The target was a DUF4276 family protein from Chloroflexales, possibly just one domain of it: MKQVLVYVEGQTEETFVRDVLAPHLFTTCSIFVIPTLARTKRTKSGQTFKGGIVSYGQVKKDLRNLLNTPNVALVTTMIDYYGLPDDFPGISTLPTGTLSERVRALQDAFAMDIGSQRFLPFLVLHEFEALVLTEPEHLADVLPQYKAKLADLQRDINGLPPEEINDGDTTHPAARIRQYFPGYQKRLHGPLLVQKIGIETIRDKCPHFHDWLTRLESLCTQQE

The starting design was a 63-residue minibinder: MEDEDDEEDQEEIKENILKHLKALLKKFEKKFKKYKKKGNKPEVEELRKIMKKIKEEIEEVEK

Co-folded model of the target and the binder:
Amino acid sequence: MKQVLVYVEGQTEETFVRDVLAPHLFTTCSIFVIPTLARTKRTKSGQTFKGGIVSYGQVKKDLRNLLNTPNVALVTTMIDYYGLPDDFPGISTLPTGTLSERVRALQDAFAMDIGSQRFLPFLVLHEFEALVLTEPEHLADVLPQYKAKLADLQRDINGLPPEEINDGDTTHPAARIRQYFPGYQKRLHGPLLVQKIGIETIRDKCPHFHDWLTRLESLCTQQE
Amino acid sequence: MEDEDDEEDQEEIKENILKHLKALLKKFEKKFKKYKKKGNKPEVEELRKIMKKIKEEIEEVEK
Repeated sequence: MKQVLVYVEGQTEETFVRDVLAPHLFTTCSIFVIPTLARTKRTKSGQTFKGGIVSYGQVKKDLRNLLNTPNVALVTTMIDYYGLPDDFPGISTLPTGTLSERVRALQDAFAMDIGSQRFLPFLVLHEFEALVLTEPEHLADVLPQYKAKLADLQRDINGLPPEEINDGDTTHPAARIRQYFPGYQKRLHGPLLVQKIGIETIRDKCPHFHDWLTRLESLCTQQE
Repeated sequence: MEDEDDEEDQEEIKENILKHLKALLKKFEKKFKKYKKKGNKPEVEELRKIMKKIKEEIEEVEK
């Protein structure tokens, strides 16, 4: 069976891959999907501080090690577009254009710098919480004390596609959720809410996520 | 030397792969118990095949 390693930026993404993505891809495509949490620092005792991306150099080293792992068919990423480090490939020469054009240019530069046909870059637009906003009504089920605020959140989003929700530093998806649901905790609620929404609903409303999931699924279609 | 660091990194990756394969197996074991309790014979048999495949992958990685 094929193994896919997913380099994830944080524990929320690790939980999503482990609890939502991996069961889905195994059940539908017989693919083992394994998250690998980004390691930003190592101590002399071998202890690693997990989560957060500090520099591209560490990302590249980590991805090289994943690509050298025996019996791995593909290495991919789940890294937030929002807050990419200044040394990320292509960030300093990012073209003007649509969000889709800019994220594609970054992913192409990333793939070129890694230089492996077994590498599939994926940058999340704009962050994980965009997926939660696919069906924001589940926030009221998980945090019922703020149920009255759901309509205000839905009006604020105003029918924008989830992957287009970030017009500034104070209006990104997580900031909007916390404005109406201040009890929201990313690591606790994020993966739970996405699981309630369901991966098929997310891919229907998130074209960039859809494209990534379709590429992962193509591993079983091409062989079987 | 980087060779020693690379071997340590590869062992950590292997341990992580095993951890997640075992977590996946646990999820299907929970489904198996649920469907066996309900008497859903076709689903129980399919879950047995699934769990066998995961166990075989764990064994391959442990080699």

The site combined strand residues of the target (Q3, L5, F32, I34) with neighboring helices (D19, F26, N65, L66) and a loop carrying R39. The binder's first helix lay across this surface, its second helix met the target around F26 and F32, and its acidic N-terminal loop reached R39. All structures and outcomes here came from computational prediction, not from measurement.

Trial 1 combined E12->A and N16->L. The binder's E12 had formed a salt bridge with the target's R39, and N16 had hydrogen-bonded to the backbone of P35. The variant was predicted to bind less tightly than the starting design. A12 made no lasting contact, while L16 rested against the target's I34 and T36. Nonpolar packing apparently did not make up for the lost polar interactions, though neither edit could be blamed individually.

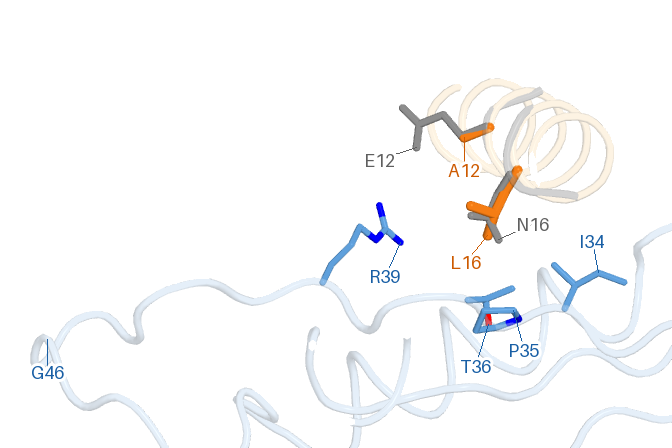
E12->A and N16->L near the target's I34, P35, T36 and R39, with old side chains in gray, new ones in orange and target residues in blue. Each close-up shows one of several predicted models, with close polar atoms joined by dashes; a bond that most other predictions lack is treated as absent in the text.

Trial 2 made the edit E8->F in the binder's loop, where the glutamate had no consistent contact. The model suggested that the target would find this a tighter partner. F8 settled against the target's Y7, T36, R39 and D62, and its backbone hydrogen-bonded to N65, while the binder's D9 lost its own bond to N65. A hydrophobic side chain here probably helped anchor the loop. This became the running best.

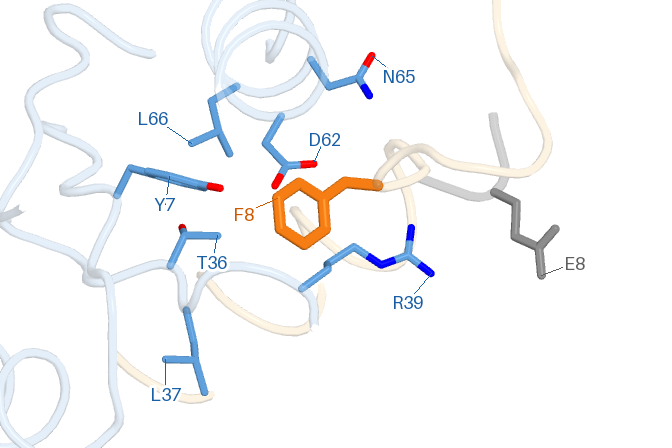
E8->F among the target's Y7, T36, R39, D62 and N65, with the old binder overlaid on the new pose.

Trial 3 paired D3->W with I13->S. The loop's D3 had made a salt bridge with the target's K61, and I13, in the first helix, had nestled against N65, L66 and T69. The predicted complex was much weaker. W3 found no stable partner, S13 offered only a hydrogen bond to T69, and the binder's F8 came away from T36, R39 and D62. Shrinking I13 may have undermined the neighboring loop, although D3->W could have contributed.

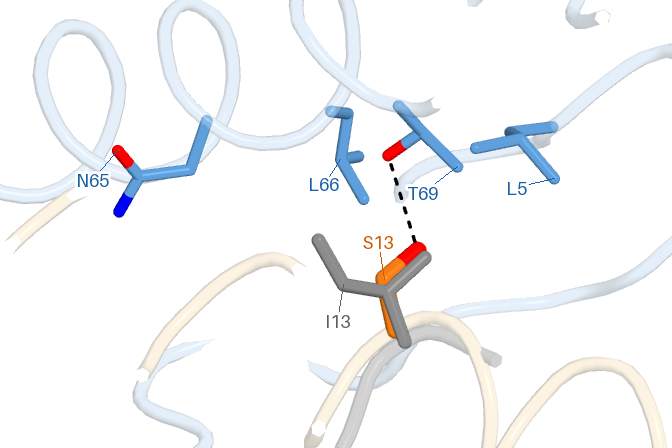
I13->S beside the target's L5, N65, L66 and T69.

Trial 4 tried A23->L in the first helix, where alanine had touched the target's R18. The variant was expected to bind about as well as the running best, which stayed in place. L23 only grazed R18, so the extra bulk seemed to have little to grip.

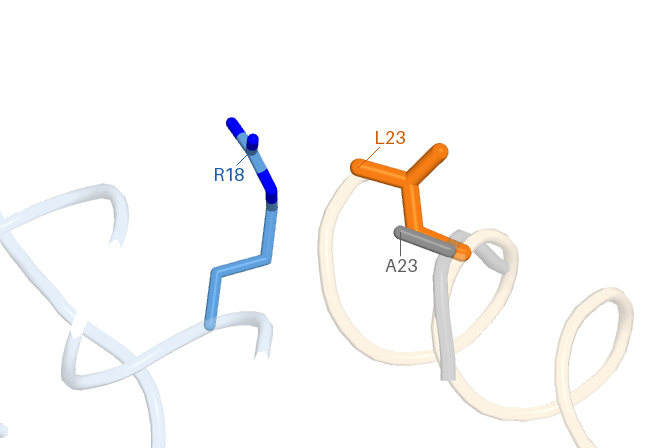
A23->L next to the target's R18.

Trial 5 introduced D6->S and F8->L. The binder's D6 had a salt bridge to the target's K41 and a backbone hydrogen bond to Q58, and F8 sat against Y7, T36, R39 and D62. In the model, the target found this an essentially unchanged partner. S6 merely brushed R39 and Q58. L8 lost Y7 but kept phenylalanine's other contacts and added L66, suggesting that this spot needed hydrophobic bulk more than an aromatic ring. The running best retained D6 and F8.

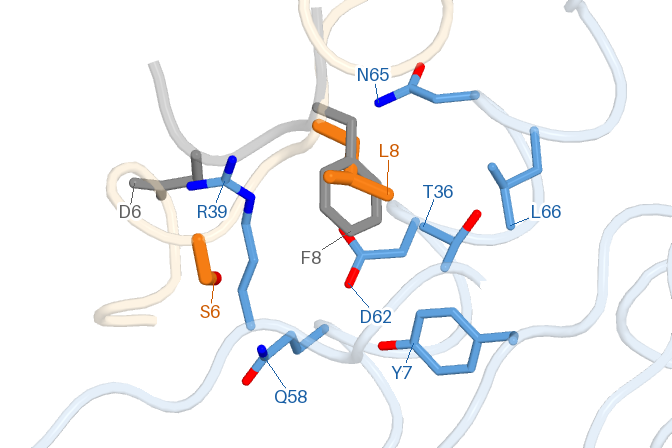
D6->S and F8->L with the target's Y7, T36, R39, Q58, D62 and L66.

Trial 6 turned to the second helix with E57->D. The glutamate had hydrogen-bonded to the target's Q3 and leaned on F32. The computed complex was far weaker. D57 still touched F32 but lost the bond to Q3, and the binder's L24 and F28 slipped off P23 and T27, respectively. Aspartate has the same charge but is one carbon shorter, so reach was the likely problem.

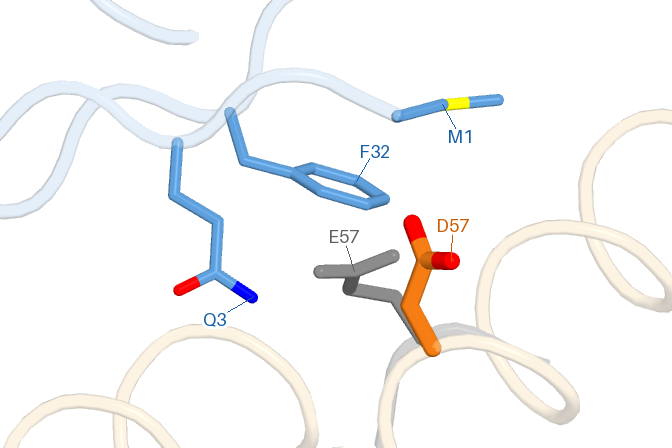
E57->D near the target's M1, Q3 and F32.

Trial 7 combined E7->K with E57->F. The loop's E7 had touched the target's K61 and made a backbone hydrogen bond to R39, while E57 had engaged Q3 and F32. The variant was predicted to bind less tightly than the running best. K7 held no contact. F57 lay against Q3, F32 and N71, but its ring could not supply the hydrogen bond. Either loss could have been responsible.

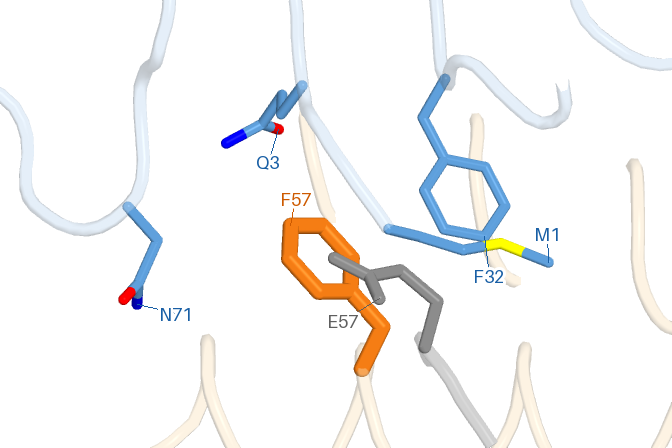
E57->F among the target's Q3, F32 and N71.

Trial 8 paired L21->I with E57->V. Both original residues had rested on the target's F32, with E57 also bonding to Q3. The prediction gave the target a looser partner. Both replacements still reached F32, but the Q3 bond was gone. That loss was a plausible cause, though these beta-branched side chains also suit helices less well.

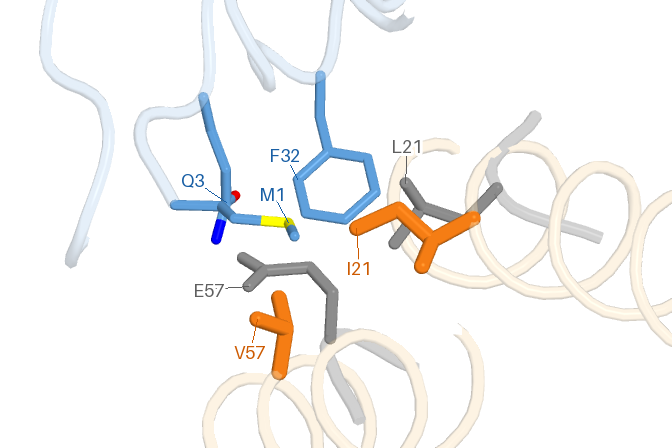
L21->I and E57->V near the target's Q3 and F32.

Trial 9 made the edit H20->V in the first helix, where histidine had spanned the target's R18, I34 and P35. The modelled complex was weaker. V20 reached only I34, and the binder again lost its contacts with P23 and T27. Valine was probably too small to bridge the target's helix and strand as the ring had.

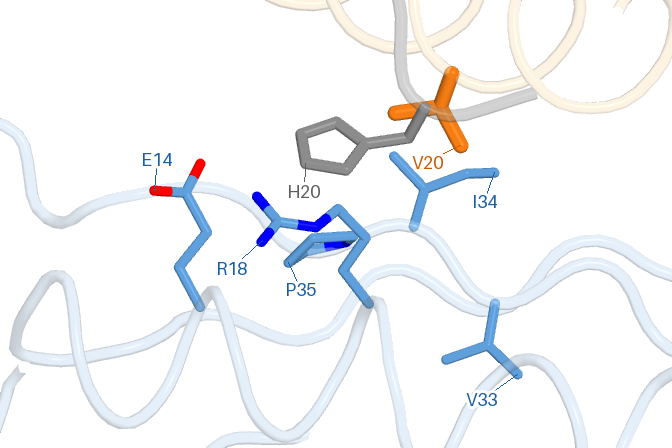
H20->V facing the target's R18, I34 and P35.

Trial 10 brought together A23->D and E57->Y. A23 had touched the target's R18, and E57 had its usual contacts with Q3 and F32. The variant was expected to bind about as well as the running best, and it was not kept. D23 hardly met R18, despite their opposite charges. Y57 lay against Q3 and F32 and preserved the hydrogen bond, suggesting that length and a polar tip mattered more there than negative charge.

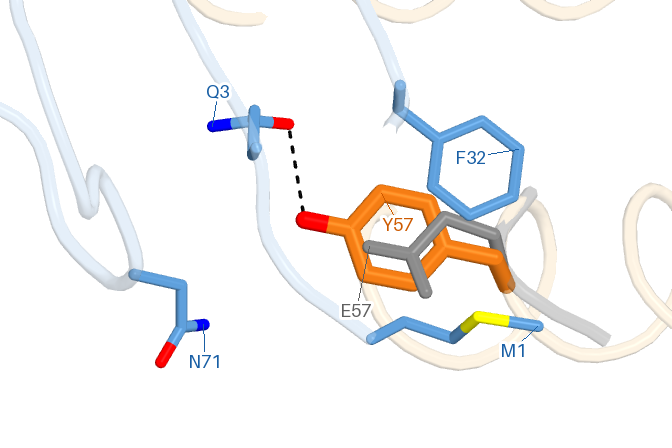
E57->Y with the target's Q3, F32 and N71.

Trial 11 combined K27->M with E57->D. K27, in the first helix, had lain against the target's D19 and P23, and E57 against F32 with its bond to Q3. The target was predicted to find this a much looser partner. M27 kept only P23, and D57 made just a glancing contact with M1. Since E57->D alone had already caused a large predicted drop, the cost of K27->M remained unclear.

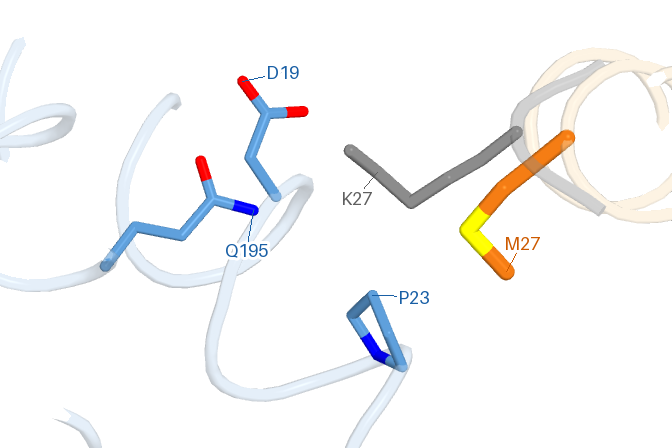
K27->M near the target's D19 and P23.

Trial 12 introduced I17->A and E57->Q. I17, in the first helix, had covered the target's L5 and I34, while E57 had met Q3 and F32. The computed complex was weaker. Q57 preserved both the hydrogen bond and the contact with F32, but A17 no longer reached L5. That pointed toward lost hydrophobic packing at position 17, without ruling out a cost from glutamine.

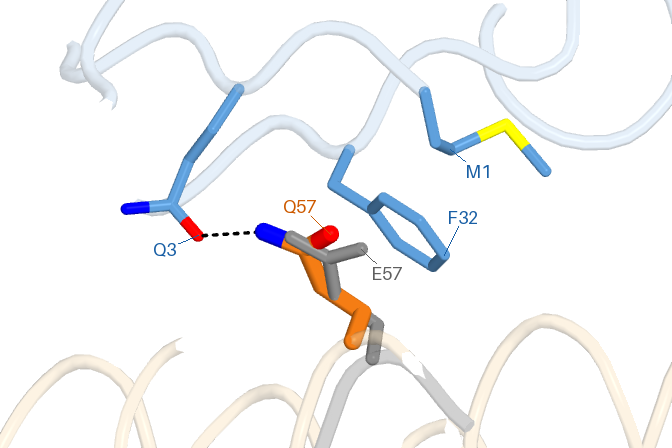
E57->Q beside the target's Q3 and F32.

Trial 13 paired E7->R with L24->F. E7 had contacted the target's R39 and K61, and L24, in the first helix, had sat among P23, F26 and F32. Predicted binding was about as tight as for the running best, which stood. R7 only skimmed R39, while F24 kept leucine's partners. The hydrophobic patch seemed to accept either side chain, and E7's contacts looked dispensable, at least in this pairing.

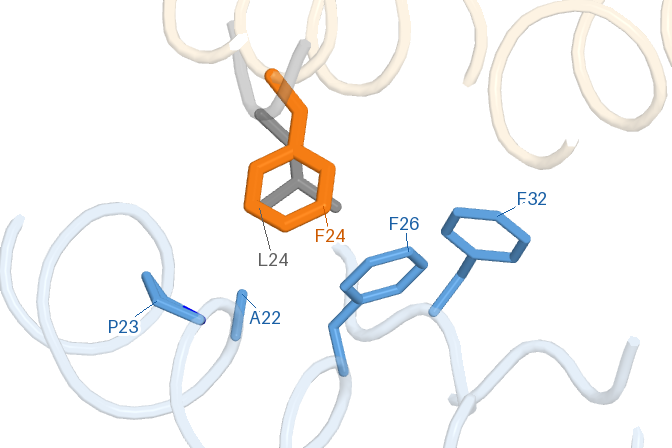
L24->F among the target's P23, F26 and F32.

Trial 14 tried D3->T and E12->D. D3 had its salt bridge to the target's K61, whereas E12 only brushed R39 in the running best. The model left the target with a largely unchanged partner, and neither edit was kept. T3 had no lasting contact, and D12 formed a salt bridge with R39. One bridge may have offset the other, or both may have mattered little, as is common for exposed charge pairs.

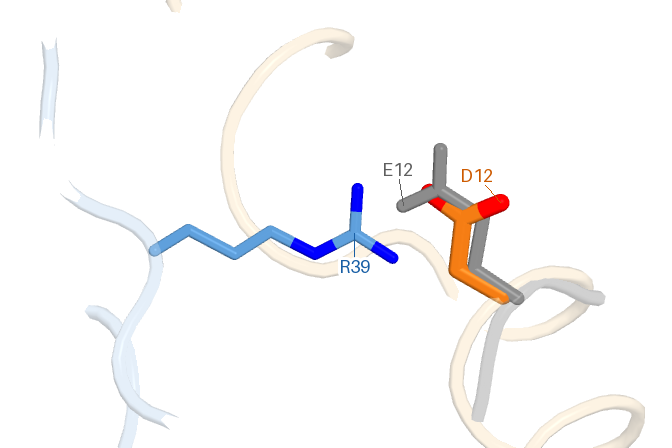
E12->D next to the target's R39.

Trial 15 combined E4->G with I50->L. The loop's E4 had no regular contact, and I50, in the second helix, had rested on the target's F26. The predicted complex was tighter, making this the running best. G4 stayed free of the target and L50 still met F26, so the contacts did not explain the gain. A more flexible loop or leucine's greater preference for helices might have helped, but neither edit was tested alone.

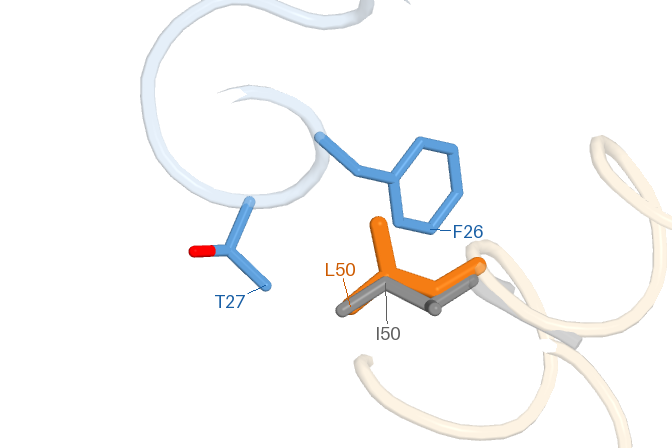
I50->L near the target's F26 and T27.

The best design overall carried E4->G, E8->F and I50->L, and was predicted to bind more tightly than the start, with a confidently modelled interface: MEDGDDEFDQEEIKENILKHLKALLKKFEKKFKKYKKKGNKPEVEELRKLMKKIKEEIEEVEK

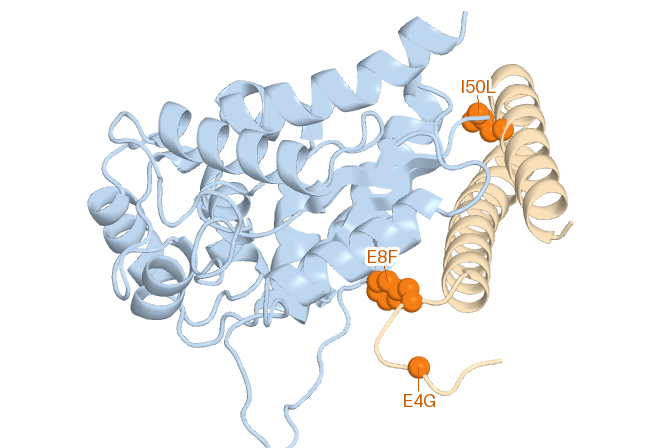
The final complex, with the target in pale blue, the binder in pale orange and side chains that differ from the start as orange spheres.

For this target, the predictions favored a broad hydrophobic face supported by well-placed polar contacts. Binder position 8 called for a bulky nonpolar residue near the target's T36, R39 and D62: phenylalanine gave the only gain traceable to a single edit, and leucine appeared to substitute. The favored designs kept isoleucine at 13 and 17, against L66, L5 and I34, and histidine at 20, spanning R18, I34 and P35. Binder residues 21, 24, 28, 50 and 54 covered the target's F26 and F32 with hydrophobic side chains, with leucine or phenylalanine tolerated at 24.

Position 57 seemed to need a side chain long and polar enough to hydrogen-bond to the target's Q3, such as glutamate or tyrosine. The predictions argued most clearly against aspartate there and valine at 20. On the weaker evidence of paired edits, they also discouraged shrinking 13 or 17, or removing the polar groups at 12 and 16 together. Position 23 and the loop's charges at 3, 6 and 7 looked more forgiving.